# Fitting a minibinder to an Aha1-like domain

How can a small protein grip a surface where acidic side chains lie beside oily ones? Covering nonpolar groups is favorable, but a charge stripped of water needs a partner in return. Here that surface belongs to a Brachybacterium protein, the Activator of Hsp90 ATPase homologue 1/2-like C-terminal domain-containing protein, and the binder has 67 residues and two helices. All structures and outcomes below are computed, with each design judged at its modelled interface; nothing is measured.

Target sequence, possibly one domain of the protein: MSRPADGRTARRGGIDPAPSPGYGGAATAPARPRPTSGEHMSITGRLDGGDLVLRRTVPAPRTRIWQHLTDPDRLATWYGTYAGDPASGVVEVTMTAEPGEPSTSPWSIHACERERLLIVSSALGDQVWKLSLELEGGSDGAGGAAGDLTHLALRHHDVPADMVEHIGPGWEWYLDRLVGAVTGSRIPGMDVWDAEYMSRAPEYAALAG

Starting binder: MDEKGFFFSFYITYRIYKRLSKKLKKALEDGDSDDEEIEKLENQLEEVYKEFLKKQKKYFEYRKEKQ

This is the structural model for those sequences.
Amino acid sequence: MSRPADGRTARRGGIDPAPSPGYGGAATAPARPRPTSGEHMSITGRLDGGDLVLRRTVPAPRTRIWQHLTDPDRLATWYGTYAGDPASGVVEVTMTAEPGEPSTSPWSIHACERERLLIVSSALGDQVWKLSLELEGGSDGAGGAAGDLTHLALRHHDVPADMVEHIGPGWEWYLDRLVGAVTGSRIPGMDVWDAEYMSRAPEYAALAG
Amino acid sequence: MDEKGFFFSFYITYRIYKRLSKKLKKALEDGDSDDEEIEKLENQLEEVYKEFLKKQKKYFEYRKEKQ
């Protein structure tokens, strides 16, 4: 199980009660992993029809990334954990990356294709958060360290246009946490949330039009 | 309300709550929405409101610890 509510393989559950205009100004950064010479964007998310898709190129084999999506102890290093039997098709995901008492919600598993594809979903209110995590590359024995580049895509299916601004920064944060856990590099915490992630919300709002 | 330091899960629950509140208000004002649709929205809103209250408590506890 991996999953989503909020930048992850797990559920949404749970976000929010303040009316606030609270986003920082537009950020400008080159697109990762595809810099474009005509625009400066700090976001890695793109819309594909109604889906929000974020990508990372990770210097690690597919097996290691998959372990961080599916092993409860490895998932806990960046997202949260789960209990229950994945073969039953539903697990209870507990989000532990954010401060305070962890929240737990059920997540349905729709596909689990070892080292290639995980599709999960959860619901809160009128939102059904369906996520696909796809892995490509990273294990072809092309020799040496260069052969261990894995392309990871997180697809959040059918995101309402008015929610893209709110969801995008969270996925940026959680995906950077995943990459950090997998590679042994920095795992961003809440100390950088406002300055490095919530600051991207205006760019996500512009993306959704 | 100042969203600085809002946990992602708290922020998203608030946005879902606000979205549902707006939907319900529009359905009540429309006059053409049927009772079943309104009841569905009311049930969804109550579910999200309970989650919102849990996250709000966690946020205020977190904010106190930072002071």

Swaps always name binder residues. Each variant is made from, and compared with, the parent sequence, meaning the best design so far.

## Variant 1

Problem. Binder E3, in the opening loop, grazes target S20. S9, in helix 1, hydrogen-bonds to target E98 through both side chain and backbone. How does E3N with S9K fare against the parent sequence?

Solution. It is predicted to fare worse and is dropped. N3 brushes target D194, while K9 lies along target M95 and E98, keeping only the backbone bond. The binder shifts, and its K55 lets go of target S103. Losing serine's hydroxyl bond may be the cost.

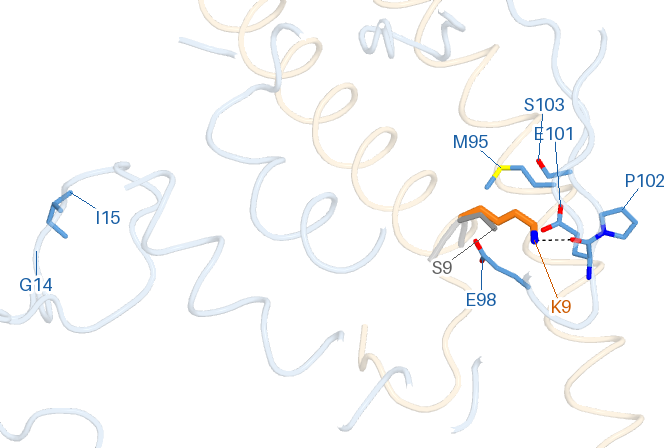
S9K near target M95 and E98, with the old side chain gray, the new one orange and target residues blue. Dashes in these pictures mark polar contacts in a single prediction; the discussion ignores those that don't recur across predictions.

## Variant 2

Problem. Binder G5 skims target D194, Y14 has no lasting partner, and R15 in helix 1 rests against target M163 and H166. Does binding survive G5K, Y14L and R15Y intact?

Solution. No, predicted binding weakens. K5 and L14 gain nothing, and Y15 touches only target M163. Removing a positive charge near target D162 may hurt, though the swaps cannot be separated.

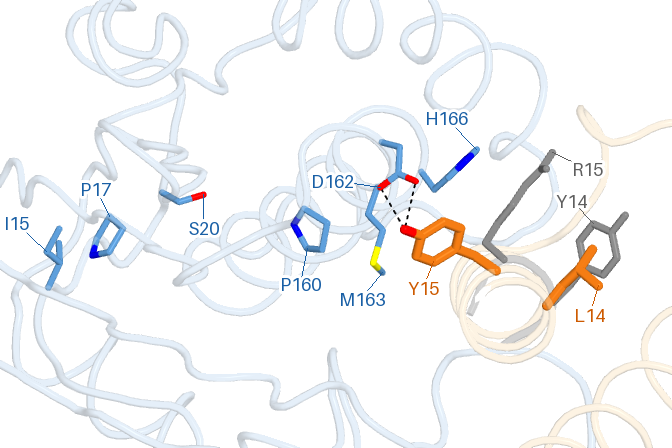
R15Y and Y14L with target D162, M163 and H166.

## Variant 3

Problem. Binder F6 bonds through its backbone to target W193. R19, in helix 1, forms salt bridges with target D126 and D162 and touches P160 and M163. Should F6Q with R19A bind worse?

Solution. Yes, far worse in the prediction. The binder cannot be placed reliably, so its new contacts are unknown. R19A is the natural suspect, since alanine cannot pair with either aspartate.

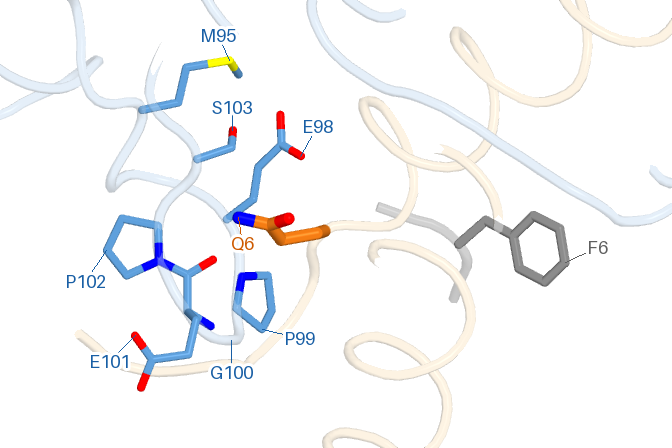
F6Q, overlaid on the parent's pose, with target E98, P99 and G100.

## Variant 4

Problem. Binder R15 leans on target M163 and H166. Does binding get worse or better with R15K?

Solution. Better, by prediction, and this becomes the parent sequence. K15 keeps target M163 and forms a salt bridge with D162. As the binder resettles, its Y11 bonds to that aspartate's backbone. The charge is unchanged, so the slimmer lysine probably just places it better.

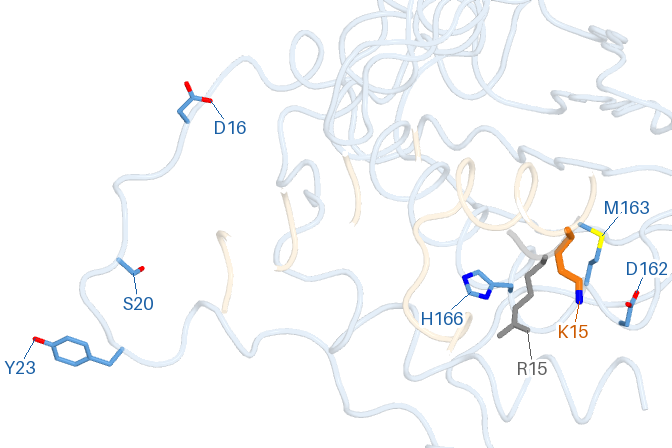
R15K with target D162, M163 and H166.

## Variant 5

Problem. Binder F6 now makes backbone bonds to target H166 and W193, I12 touches target W129 and M163, and E51 in helix 2 hydrogen-bonds to target S103. With F6Q, I12V and E51P, does the binder hold on differently?

Solution. Yes, its predicted hold is far weaker. V12 keeps both partners and Q6 keeps target W193, but P51 loses the target and binder K15 loses its salt bridge. Proline lacks the amide hydrogen a helix needs, making it the likeliest culprit.

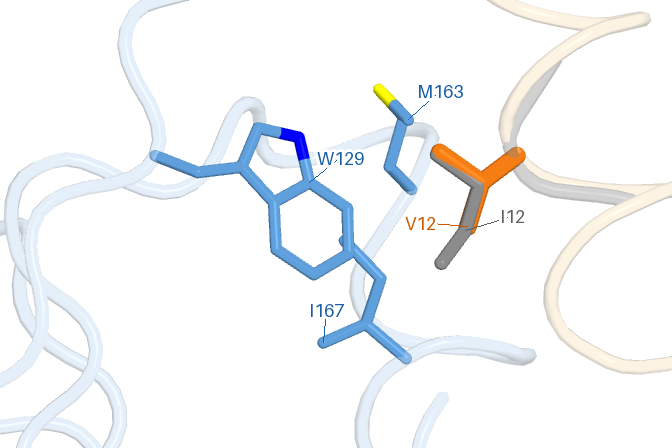
I12V with target W129, M163 and I167, the old binder overlaid on the new pose.

## Variant 6

Problem. Binder F7, in the loop, touches target P99, M190 and W193, and K58 in helix 2 touches target G100. Would F7T with K58N beat the parent sequence?

Solution. Yes, it is expected to, and both swaps carry forward. T7 keeps only target M190, while N58 adds a hydrogen bond to the target's E101 backbone. Binder F8 now reaches target W193, though it leaves I167 and W171. The new bond or a less crowded loop could explain the gain.

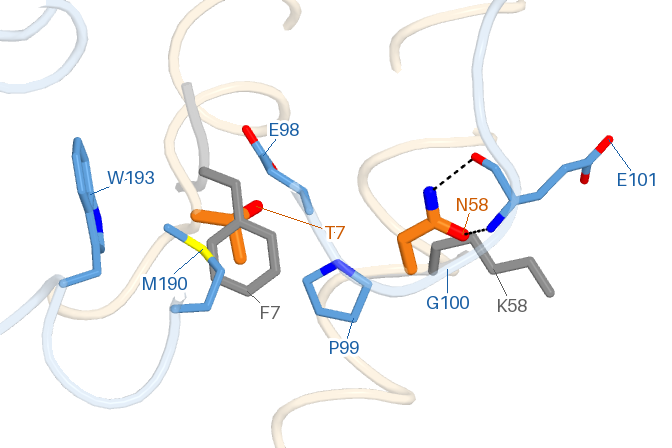
F7T and K58N with target P99, G100, E101 and M190.

## Variant 7

Problem. Binder E3 has no consistent partner. How does E3Q fare?

Solution. About equally in the model, so the parent stays. Q3 only brushes target P17 through S20, suggesting that this charge matters little.

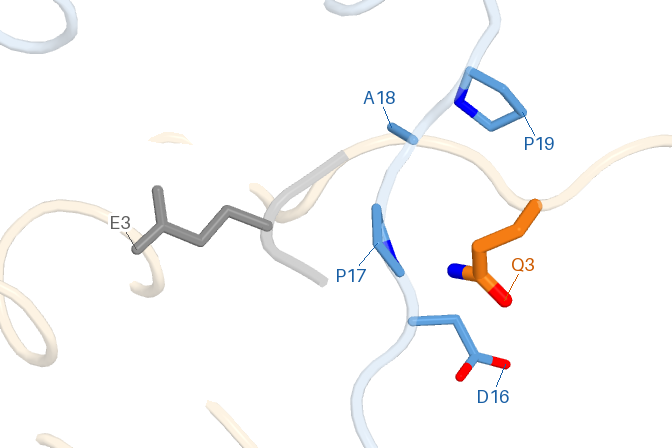
E3Q beside target D16 through P19, the old binder overlaid on the new pose.

## Variant 8

Problem. Binder S9 bonds to target E98, R19 pairs with target D162 and touches P160 and M163, and E65 in helix 2 touches nothing. Does binding survive S9R, R19V and E65A intact?

Solution. No, it is predicted to weaken. R9 lies against target M95 and E98 without hydrogen bonding, V19 merely grazes target D126, and A65 stays free. Losing polar anchors at 9 and 19 probably accounts for it.

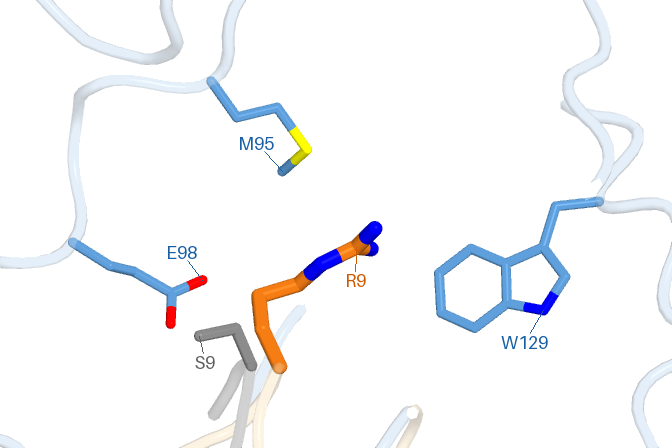
S9R with target M95, E98 and W129.

## Variant 9

Problem. Binder F8, in helix 1, sits against target G170, Y174 and W193. E47 in helix 2 touches target L124 and bonds to the G125 backbone, while E65 is free. Should F8Y, E47K and E65L bind worse?

Solution. No, predicted binding is about the same, and the parent stays. Y8 keeps target G170 and W193, K47 and L65 have no partners, and binder G5 gains a backbone bond to target D194. Gains and losses may cancel.

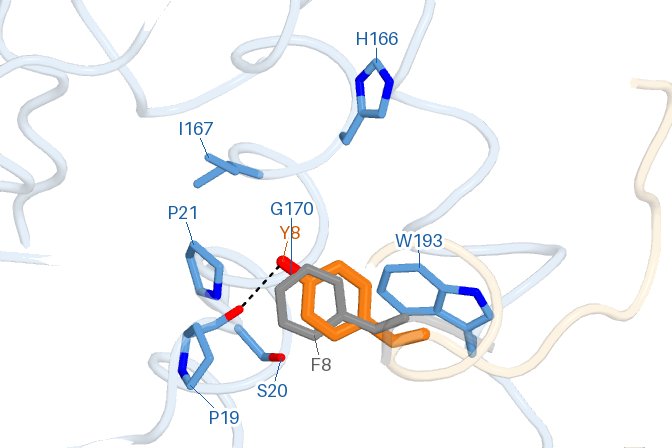
F8Y with target H166, I167, G170 and W193.

## Variant 10

Problem. Binder E61 in helix 2 has no partner. Its neighbor Y62 covers target P99 and M190 and hydrogen-bonds to the M190 and D191 backbone. Do E61D and Y62F make binding worse or better?

Solution. Neither, by prediction. D61 remains free, and F62 loses the hydrogen bonds but still covers both residues. The ring seems to matter more than its hydroxyl.

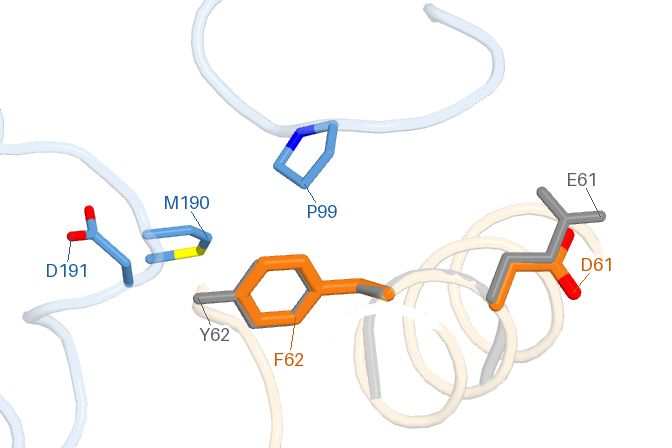
Y62F and E61D with target P99, M190 and D191, the old binder overlaid on the new pose.

## Variant 11

Problem. Binder S9 holds target E98 by side chain and backbone. Does S9M change the binder's grip?

Solution. Yes, the modelled grip weakens. M9 touches target M95 and E98 and keeps the backbone bond, but has no hydroxyl to offer the carboxylate. This lone swap supports the inference that lysine and arginine also suffer here for lacking serine's short-reach bond.

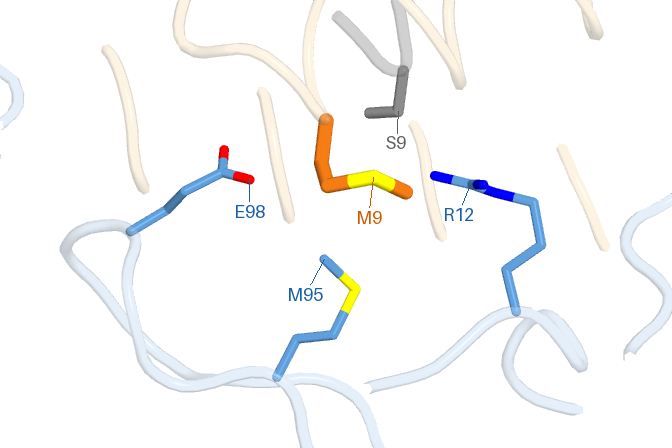
S9M with target M95 and E98.

## Variant 12

Problem. Binder F8 contacts target G170, Y174 and W193, and E65 contacts nothing. Would F8V with E65I beat the parent sequence?

Solution. No, it is predicted to fall short. I65 stays free, and V8 keeps target G170 and W193 but loses Y174. Tyrosine loses that contact too without evident harm, so valine's smaller surface is the likelier problem.

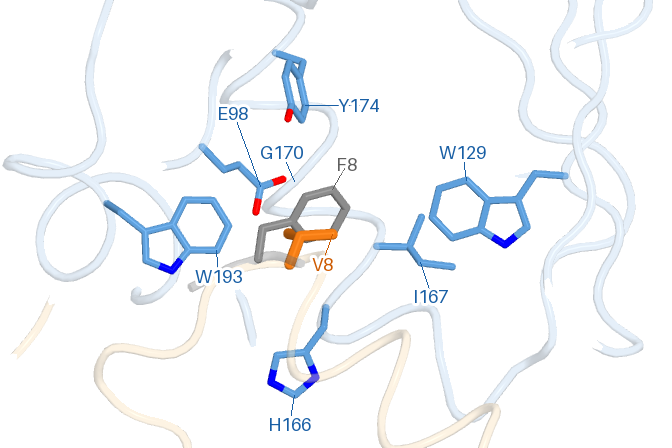
F8V with target G170, Y174 and W193.

## Variant 13

Problem. Binder T7 touches target M190, next to F8 in its aromatic pocket. How does T7R with F8N fare?

Solution. Far worse, in the prediction. R7 finds no partner, and N8 ends up by target Y23 and M198. Binder F6 and S9 lose their bonds to target W193 and E98. Without a nonpolar anchor at 8, the whole segment seems to slip.

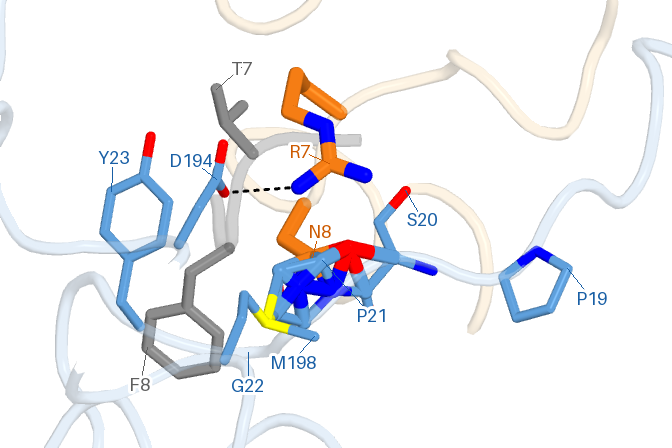
F8N and T7R with target Y23, D194 and M198, the old binder overlaid on the new pose.

## Variant 14

Problem. Binder T7 touches target M190, Y11 in helix 1 touches target H166, and N58 meets target G100 and bonds to the E101 backbone. Does binding survive T7P, Y11L and N58K intact?

Solution. No, computed binding weakens. P7 adds target E98 and P99, and L11 adds target M198, but K58 loses the hydrogen bond. The binder shifts, bringing its E3 near the like-charged target E165. These polar penalties may outweigh the added packing.

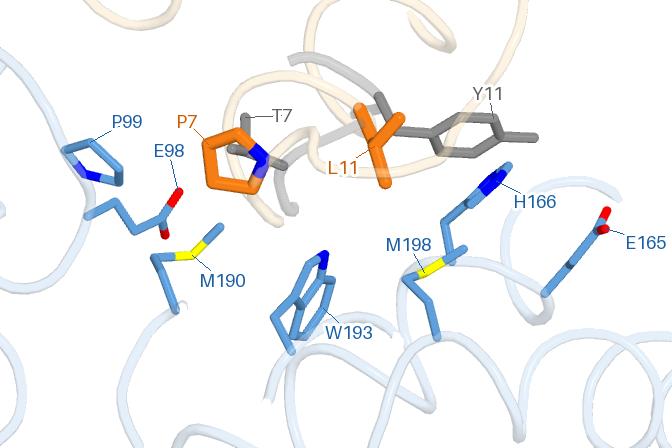
T7P and Y11L with target P99, H166, M190 and M198.

## Variant 15

Problem. Binder Y62 rests on target P99 and M190, bonding to the backbone of M190 and D191. Should Y62F alone bind worse?

Solution. No, it is expected to bind about as well, and the parent stays. F62 keeps the packing without the bonds, supporting the idea that the hydroxyl is dispensable.

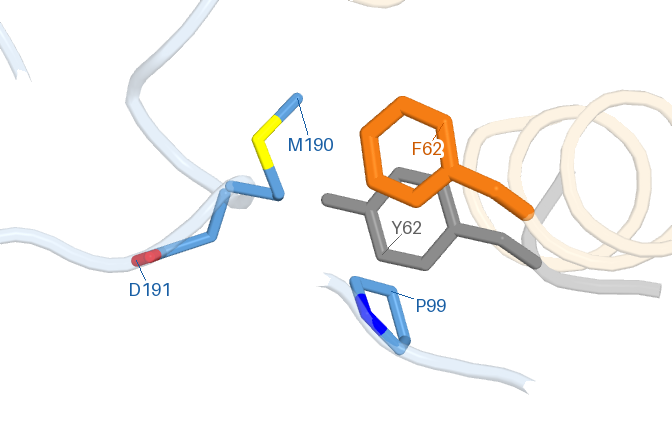
Y62F with target P99, M190 and D191.

## Variant 16

Problem. In helix 1, binder F8 meets target G170, Y174 and W193; I12 meets target W129, M163, H166 and I167; and L20 meets target G125 and D126. Do F8Y, I12V and L20V make binding worse or better?

Solution. Better, by prediction, and all three carry forward. Y8 keeps target G170 and W193, V12 only W129, and V20 both its partners. Binder G5 gains a backbone bond to target D194, and R19 a salt bridge with target D126. Smaller side chains may let the helix seat better, but no single swap can claim the credit.

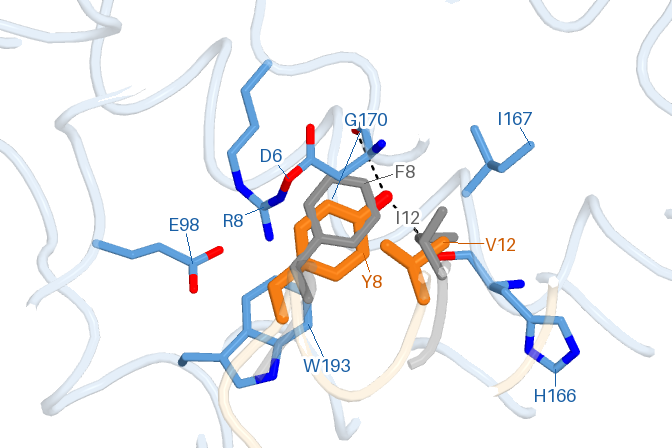
F8Y and I12V with target H166, I167, G170 and W193.

## Variant 17

Problem. Binder F6 bonds through its backbone to target W193, and V20 touches target G125 and D126. With F6K and V20L, does the binder hold on differently?

Solution. Not really; the predicted hold is similar, and the parent stays. K6 only skims target W193, L20 keeps just target D126, and binder Y8 gains target M190. Neither F6 nor V20 appears essential.

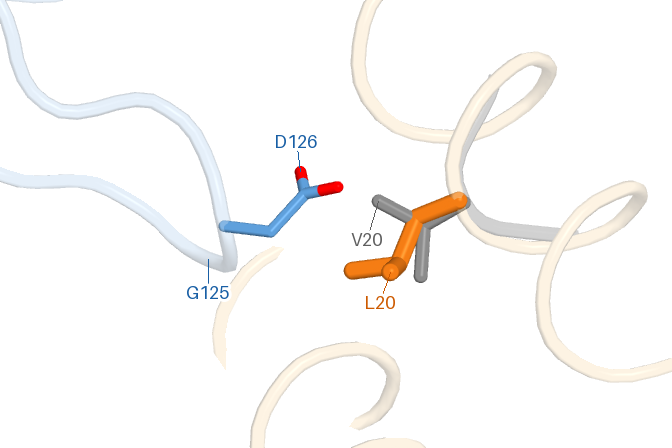
V20L with target G125 and D126.

## Variant 18

Problem. Binder T7 touches target M190, Y8 touches target G170 and W193, and Y62 holds target P99, M190 and D191. Would T7M, Y8T and Y62V beat the parent sequence?

Solution. No, the model has it falling far short. M7 spreads over target E98, W173, M190 and W193. T8 leaves W193 and bonds to the target's H166 and G170 backbone, while V62 keeps only target P99. The new contacts apparently cannot make up for losing both rings.

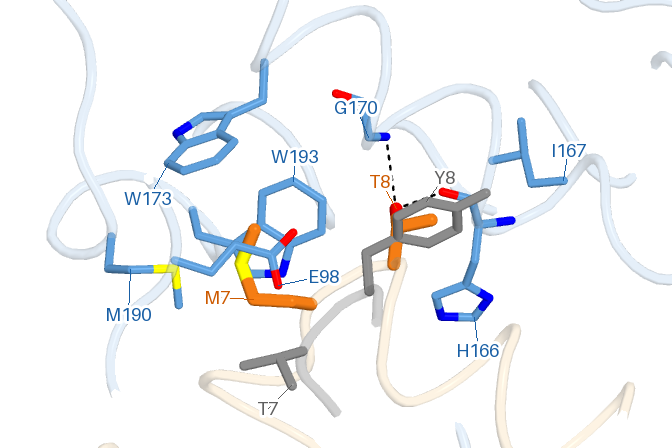
Y8T and T7M with target H166, G170, M190 and W193, the old binder overlaid on the new pose.

## What this target wants

The best design is variant 16, carrying F7T, F8Y, I12V, R15K, L20V and K58N. It is predicted to bind far better than the start, with a confidently modelled interface.

Final binder: MDEKGFTYSFYVTYKIYKRVSKKLKKALEDGDSDDEEIEKLENQLEEVYKEFLKKQKNYFEYRKEKQ

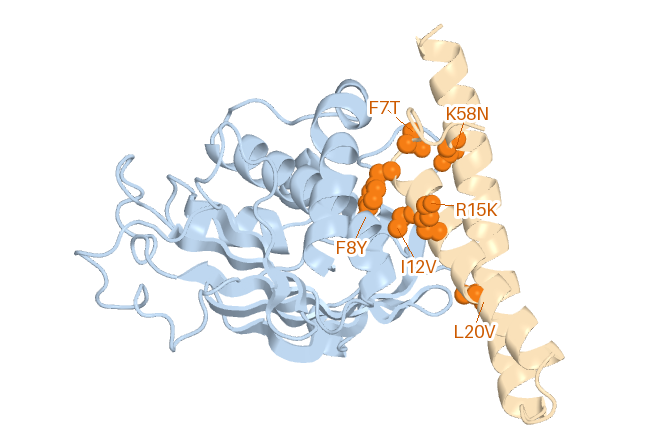
The final complex, with the target pale blue, the binder pale orange and side chains that differ from the start as orange spheres.

The predictions favor an aromatic ring at binder position 8, against target G170 and W193, and serine at 9 for target E98. They favor arginine at 19, between target D126 and D162, and lysine over arginine at 15, although that lysine's salt bridge is absent from the final model. Modest side chains at 7, 12 and 20 suit target M190, W129 and the G125–D126 loop, on evidence from combined swaps. In binder helix 2, E51 and N58 hydrogen-bond to target S103 and E101, and either tyrosine or phenylalanine at 62 covers target P99 and M190.

The predictions argue against small side chains at binder position 8, long ones at 9, removing the charge at 19, and proline at 51, though only position 9 is tested alone. Positions 3, 61 and 65 appear to contribute little.